Researcher: The binder covers a largely helical face of a bacterial toxin, along with the strand at the toxin's N-terminus.

The target sequence is: MYKLSHLAVEDFTAIYEYTLLNFGVIQADKYTEHLESTLQLLSTSPLIGYECLEIASGIRRHDHQHHAIFYRKREQDILVIRILHQQMNHIKHFFEL

The starting design, an 88-residue minibinder, is: NEFEEERNRRKMLRLVWRVLARFLVIGMDPKEAVKQLNEIKERFKGYKFAKYNFKYVDQGIKFVKEGNEEQAKIVARKALEEQFGSDN

Co-folded model of the target and the binder:
Amino acid sequence: MYKLSHLAVEDFTAIYEYTLLNFGVIQADKYTEHLESTLQLLSTSPLIGYECLEIASGIRRHDHQHHAIFYRKREQDILVIRILHQQMNHIKHFFEL
Amino acid sequence: NEFEEERNRRKMLRLVWRVLARFLVIGMDPKEAVKQLNEIKERFKGYKFAKYNFKYVDQGIKFVKEGNEEQAKIVARKALEEQFGSDN
Repeated sequence: MYKLSHLAVEDFTAIYEYTLLNFGVIQADKYTEHLESTLQLLSTSPLIGYECLEIASGIRRHDHQHHAIFYRKREQDILVIRILHQQMNHIKHFFEL
Repeated sequence: NEFEEERNRRKMLRLVWRVLARFLVIGMDPKEAVKQLNEIKERFKGYKFAKYNFKYVDQGIKFVKEGNEEQAKIVARKALEEQFGSDN
């Protein structure tokens, strides 16, 4: 099982909206479906991501195509905290913007 | 079975969110958006979750018809949060 923080839900929405406007409905649907499949994979194999100590203790990162998925492993699930574009300054954007 | 029920519940919620997002972002015709939302109801009406989760479809139809984009955005956000099991 995986869950998204409120900010990660906003990140996911922004990804869909950007892709929809720039690449069309088919690409937006496909990219977000693959992203969801990756989130499901992380929920069953949470150690695939690597520790990202430059952000905070307990934060793991897994890259999916153009985005970095930042998540925390919990006892029964994972919590997806942010989904940020690979070219962003992740320290700056992880905490705000 | 119970796994299939939950998979389809999440899929239904994702589809509701997608219709509302397209309506809000690329300006889908309200009549077309309502048509697609009604098709979602027809597709998933045989599932147990329909009794509770069709509230997102019904609210989406209402606010699309009213042109209430702010409320439609809230419904879309709630449907997506329900699918993702948001903690907040």

Modeller: All structures and binding outcomes here are computed predictions, not measurements. Each trial is compared with the template, meaning the best design so far.

Researcher: What does W17L do? Trp17, in the binder's first helix, rests against target Phe12, Thr13 and Tyr16.

Modeller: It is predicted to weaken binding greatly. The binder can no longer be placed reliably, so there are no new contacts to describe. Leucine probably cannot cover this aromatic patch as a broad, flat ring does.

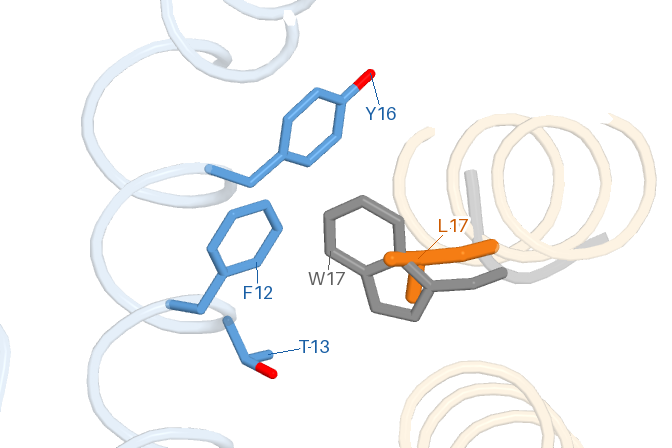
W17L beside target Phe12, Thr13 and Tyr16, with the old side chain gray, the new one orange and target residues blue. Each close-up shows one of several predicted models, with close polar atoms joined by dashes; the discussion ignores those that don't recur across predictions.

Researcher: And R14E? Binder Arg14, on the same helix, lies against target Glu36 and forms a salt bridge with it.

Modeller: That underperforms in silico. Glu14 puts a negative charge near target Glu33 and Glu36, so repulsion is the likely cause. Binder Arg18 picks up a salt bridge to Glu36, apparently without making up the loss.

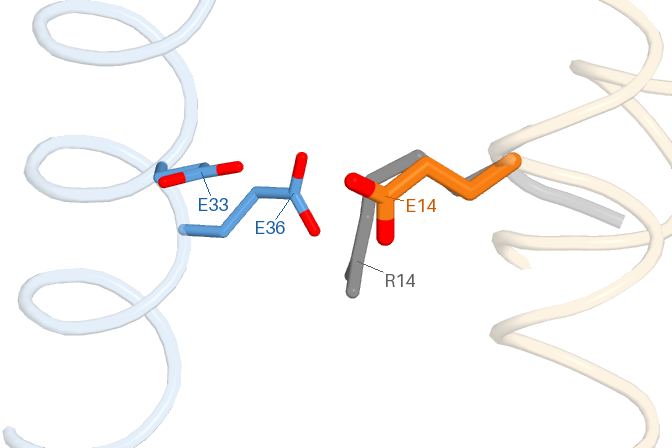
R14E with target Glu33 and Glu36.

Researcher: What about R18A+F84L? Binder Arg18 touches target Tyr16 and pairs with Asp29 and Glu33. Phe84, in the binder's fourth helix, sits among target Tyr2, Leu4, Phe12 and Glu36.

Modeller: The pair comes out behind in the prediction, with no trustworthy arrangement of the complex. Losing either the charge or the ring could matter, and this trial cannot separate them.

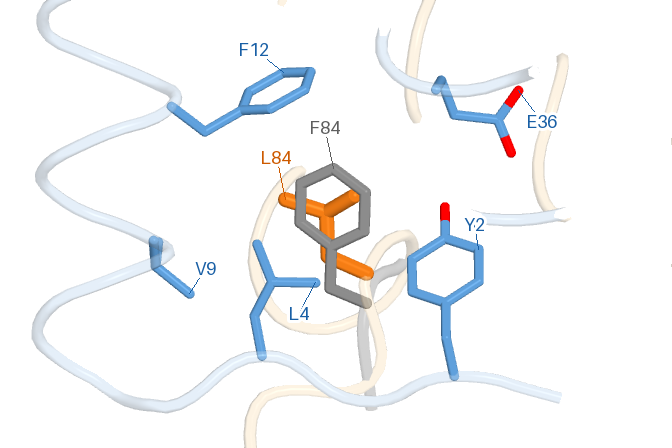
F84L among target Tyr2, Leu4, Val9, Phe12 and Glu36.

Researcher: In the binder's C-terminal loop, Asp87 forms salt bridges with target Lys3 and Arg74. How does D87Y fare?

Modeller: Predicted binding is about unchanged, and the starting design remains the template. Tyr87 gives up both salt bridges and leans on Lys3. That packing may offset the loss, or the bridges may contribute little.

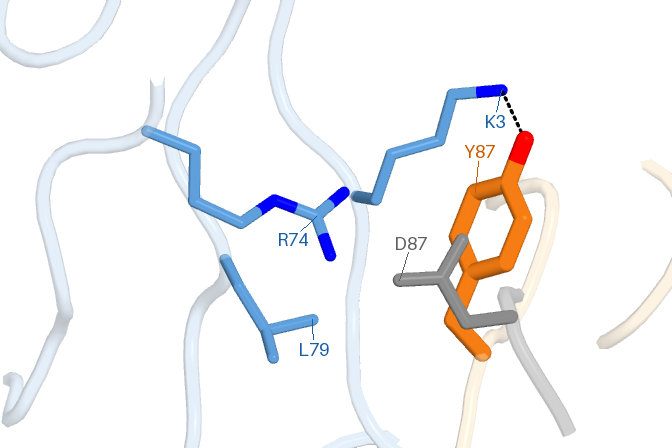
D87Y near target Lys3, Arg74 and Leu79.

Researcher: R22A+D87E changes that aspartate again, along with binder Arg22, which hydrogen-bonds to target Tyr16, touches the target's Leu20 and Val25, and pairs with its Asp29.

Modeller: Together they are predicted to impair binding. Ala22 makes no lasting contact with the target. Glu87 keeps both salt bridges, reaches target Leu79 and forms backbone hydrogen bonds with target Leu4 and His6. The contacts suggest the missing arginine is responsible.

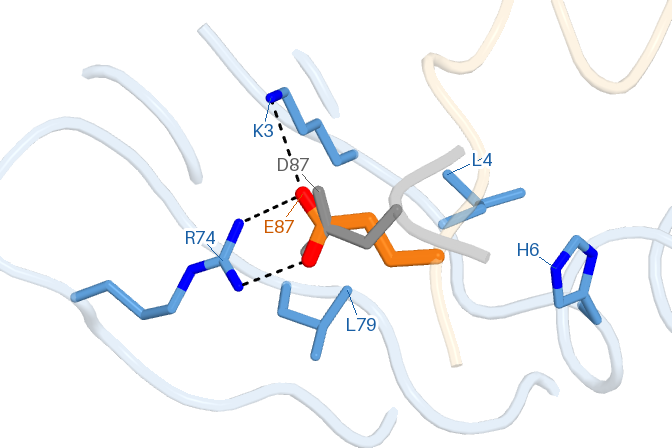
D87E with target Lys3, Leu4, His6, Arg74 and Leu79.

Researcher: And D87E alone, replacing the aspartate that pairs with target Lys3 and Arg74?

Modeller: It outperforms the template in silico by a wide margin and is carried forward. Glu87 again keeps the salt bridges while adding the Leu79 contact and the backbone bonds to Leu4 and His6. Its extra methylene probably lets the charge reach its partners while the loop settles along the target's backbone. This also identifies R22A as the costly half of the previous pair.

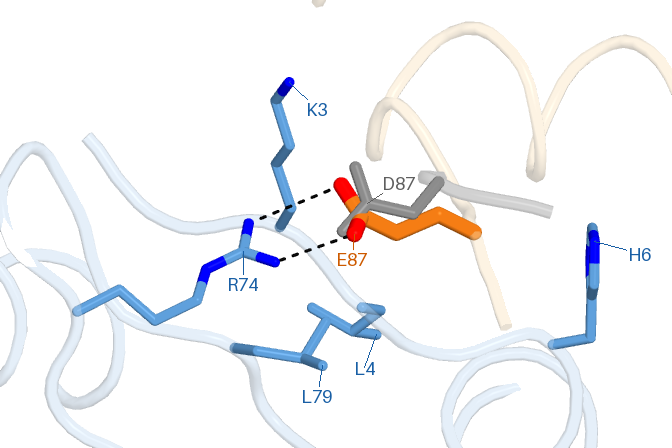
D87E beside target Lys3, Leu4, His6, Arg74 and Leu79.

Researcher: The binder's own Val25, in the first helix, touches target Glu17, Leu20 and Leu21. What happens with V25L?

Modeller: It is predicted to weaken binding. Leu25 retains Glu17 and Leu20 but loses Leu21, and binder Arg18 comes away from target Tyr16. Compact valine seems to fit here better than the longer leucine, though both are hydrophobic.

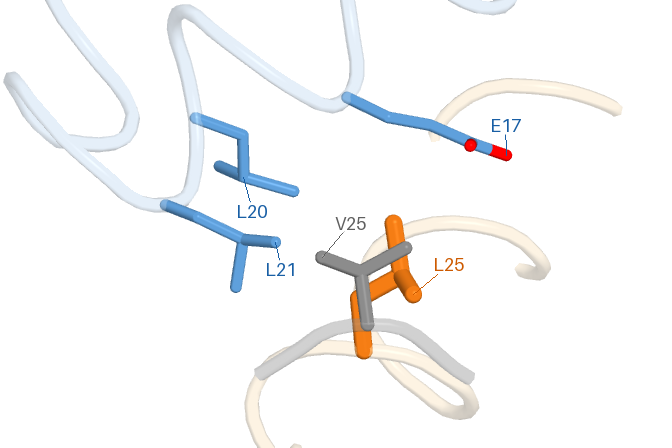
V25L against target Glu17, Leu20 and Leu21.

Researcher: What of F84M? In this template, binder Phe84 contacts target Tyr2, Leu4, Val9, Phe12 and Glu36, and its backbone hydrogen-bonds to that of Leu4.

Modeller: The variant falls behind in the prediction. Met84 keeps only the packing against Tyr2, Leu4 and Phe12, and binder Glu87 loses its bridge to target Lys3. A flexible chain probably fills this site less fully than a rigid ring.

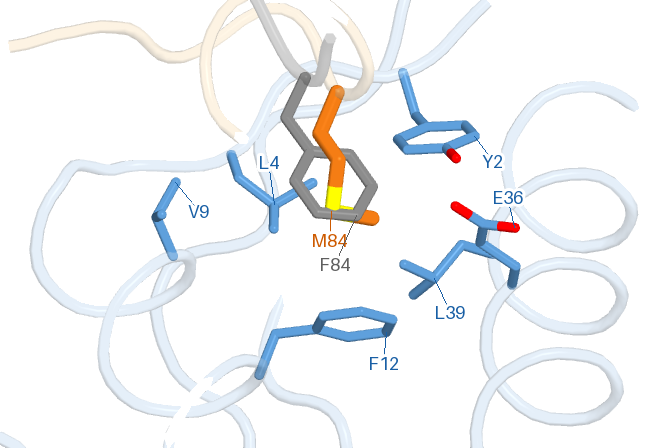
F84M among target Tyr2, Leu4, Val9, Phe12, Glu36 and Leu39.

Researcher: Ser86, in the binder's loop, hydrogen-bonds to target His6. What does S86F do?

Modeller: It is predicted to impair binding severely. Phe86 lies against His6 without the hydrogen bond. Binder Phe84 also loses its backbone bond to target Leu4, and Glu87 its bridge to target Lys3, suggesting that the bulky ring displaces the surrounding segment.

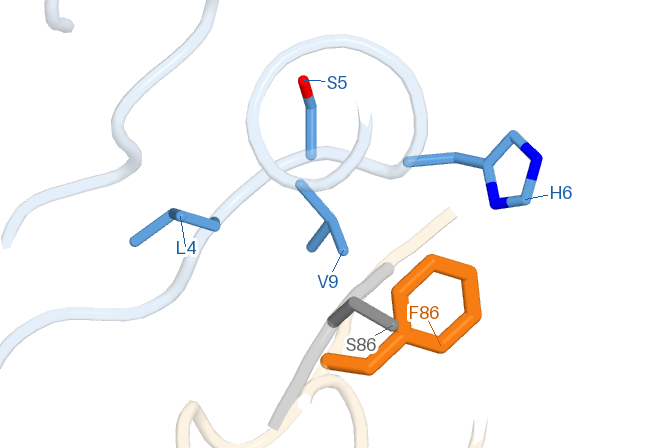
S86F near target Leu4, Ser5, His6 and Val9.

Researcher: How about R14H+S86V? These replace the arginine paired with target Glu36 and the serine bonded to target His6.

Modeller: The combination comes out ahead in the prediction and becomes the template. His14 hydrogen-bonds to Glu36 and touches target Phe12. Val86 rests on His6, while the backbone bond from binder Phe84 to target Leu4 disappears. Histidine's mix of polar and ring contacts may explain the gain, but this trial alone cannot assign credit.

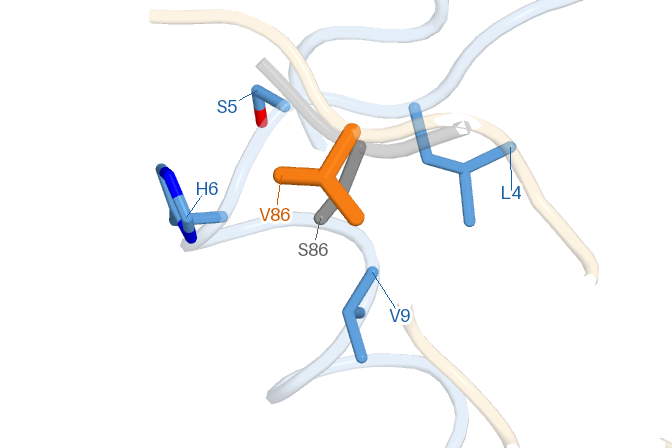
S86V with target Leu4, Ser5, His6 and Val9.

Researcher: Binder Phe84 now touches target Tyr2, Leu4 and Phe12. What follows from F84E?

Modeller: It underperforms badly in silico, and no dependable binding geometry emerges. Burying a carboxylate among these largely nonpolar side chains would probably strip away its water without supplying a positive partner.

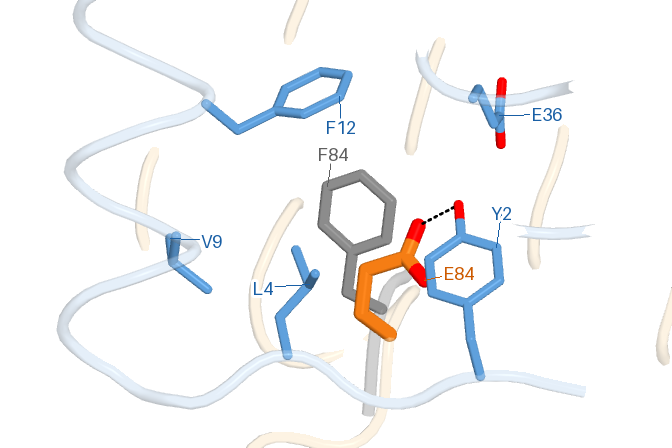
F84E among target Tyr2, Leu4, Val9, Phe12 and Glu36.

Researcher: And V86S, putting serine back where the binder's valine rests on target His6?

Modeller: That is predicted to strengthen binding, so the template now carries R14H+D87E. Ser86 regains its hydrogen bond to His6, and binder Phe84 recovers its backbone bond to target Leu4 and its contact with Val9. A small polar residue seems to let the loop sit closer. Since this design also ranks above D87E alone, the earlier gain belongs to R14H.

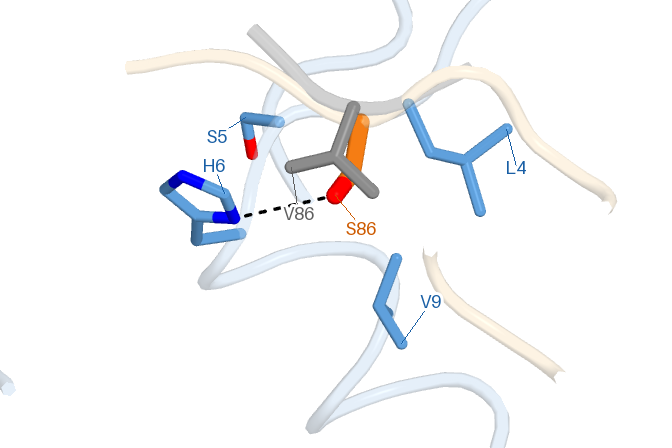
V86S beside target Leu4, Ser5, His6 and Val9.

Researcher: Binder Trp17 currently lies against target Phe12 and Tyr16. How does W17F compare?

Modeller: It is roughly level in the prediction, so tryptophan stays. Phe17 keeps Tyr16 and touches target Thr13 in place of Phe12. Taken with the leucine result, this suggests that having an aromatic ring matters more than which ring it is.

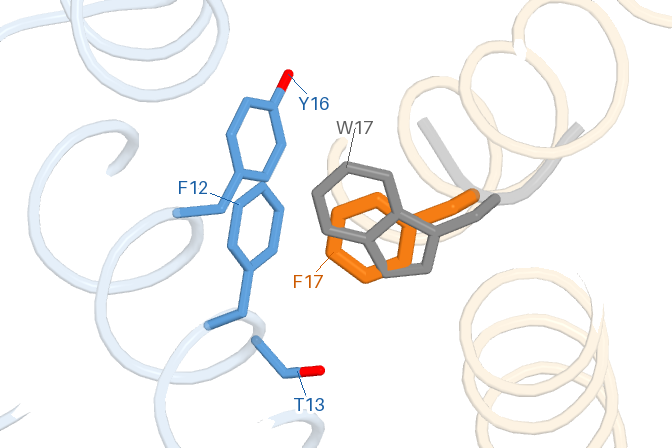
W17F against target Phe12, Thr13 and Tyr16.

Researcher: What about E81D? Glu81, in the binder's fourth helix, contacts target Val9.

Modeller: Modelled binding hardly changes, and the template stands. The shorter Asp81 only grazes Val9, while binder Arg77 shifts its packing from target Glu10 to Val9, which may compensate.

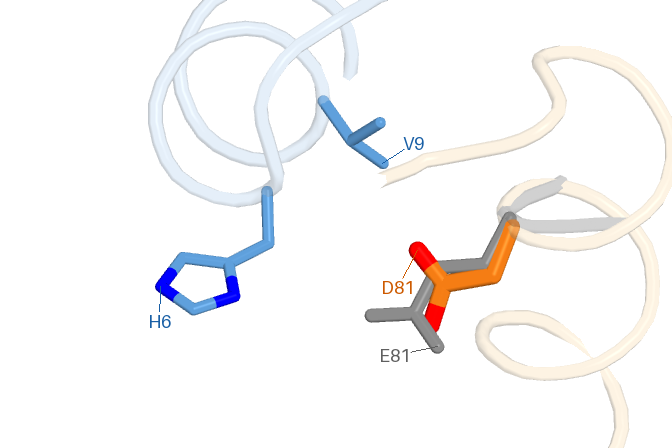
E81D near target His6 and Val9.

Researcher: And F84D? Binder Phe84 again has target Tyr2, Leu4, Val9, Phe12 and Glu36 around it, plus the backbone bond to Leu4.

Modeller: It comes out far behind in the prediction. Asp84 touches only target Lys3 and Leu4. Nearby, binder Gln83, Ser86 and Glu87 lose their polar links to target Glu36, His6 and Lys3, respectively. A short, charged side chain probably leaves the hydrophobic site empty and unsettles its neighbours.

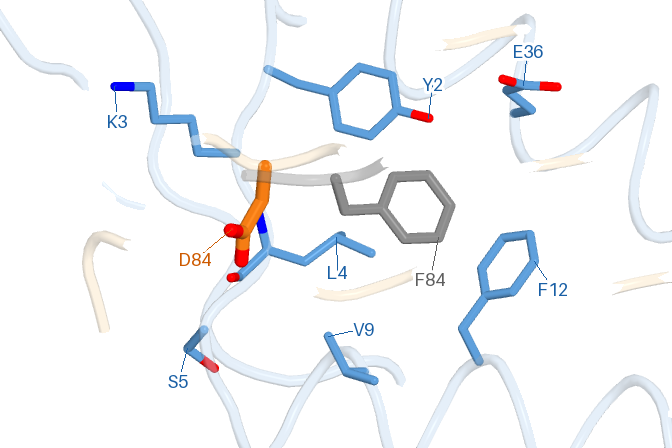
F84D with target Tyr2, Lys3, Leu4, Ser5, Val9, Phe12 and Glu36.

Researcher: What does S86F+E87Q do? Binder Ser86 bonds to target His6, while Glu87 pairs with target Lys3 and Arg74, touches Leu79 and makes backbone bonds with Leu4 and His6.

Modeller: It is predicted to weaken binding sharply. Phe86 rests on His6, Gln87 merely brushes Lys3, and binder Phe84 loses its backbone bond to target Leu4. The loop appears to lose its hold. S86F was already very costly alone, so the share due to E87Q is unclear.

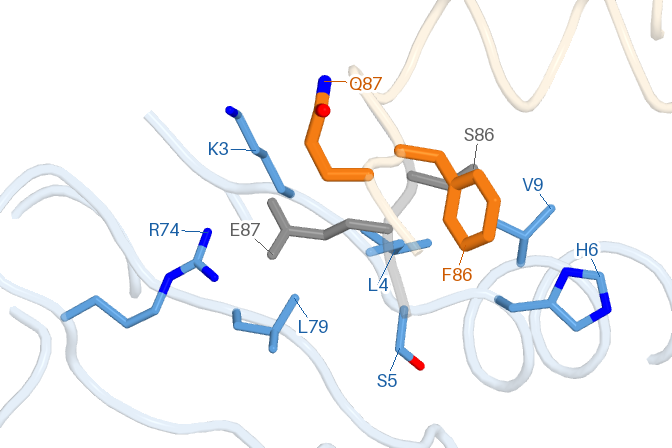
S86F+E87Q with target Lys3, Leu4, Ser5, His6, Val9, Arg74 and Leu79.

Researcher: Which design ranks highest overall?

Modeller: The one carrying R14H+D87E, which is predicted to improve binding greatly over the start and has a confidently modelled interface.

Its sequence is: NEFEEERNRRKMLHLVWRVLARFLVIGMDPKEAVKQLNEIKERFKGYKFAKYNFKYVDQGIKFVKEGNEEQAKIVARKALEEQFGSEN

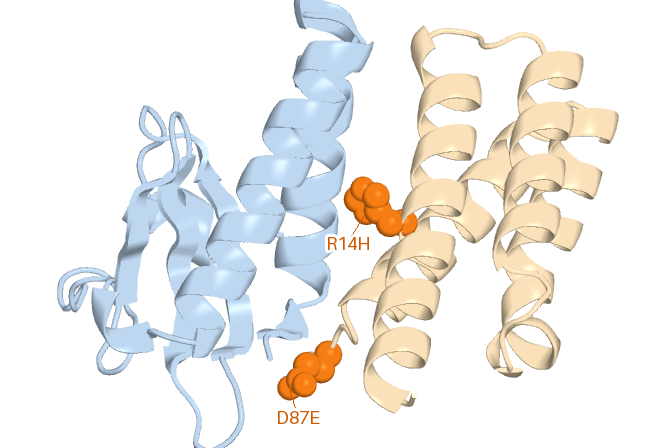
The whole final complex, with the target pale blue, the binder pale orange and the side chains changed by R14H+D87E as orange spheres.

Researcher: What does this target want from a binder?

Modeller: The predictions favor aromatic anchors in both contacting helices: tryptophan or phenylalanine at binder position 17, against target Tyr16, and phenylalanine at 84, among target Tyr2, Leu4 and Phe12. Along the first helix, they favor histidine at 14 between target Phe12 and Glu36, arginine at 22 facing target Asp29, and compact valine at 25. Binder Arg18 also complements the acidic surface, though it is never changed alone. In the loop, they favor serine at 86 and glutamate at 87, which together allow backbone pairing with the target's N-terminal segment. Position 81 accepts either acidic residue.

They disfavor negative charge at 14 or 84, leucine at 17 or 25, methionine at 84, alanine at 22, and hydrophobic bulk at 86.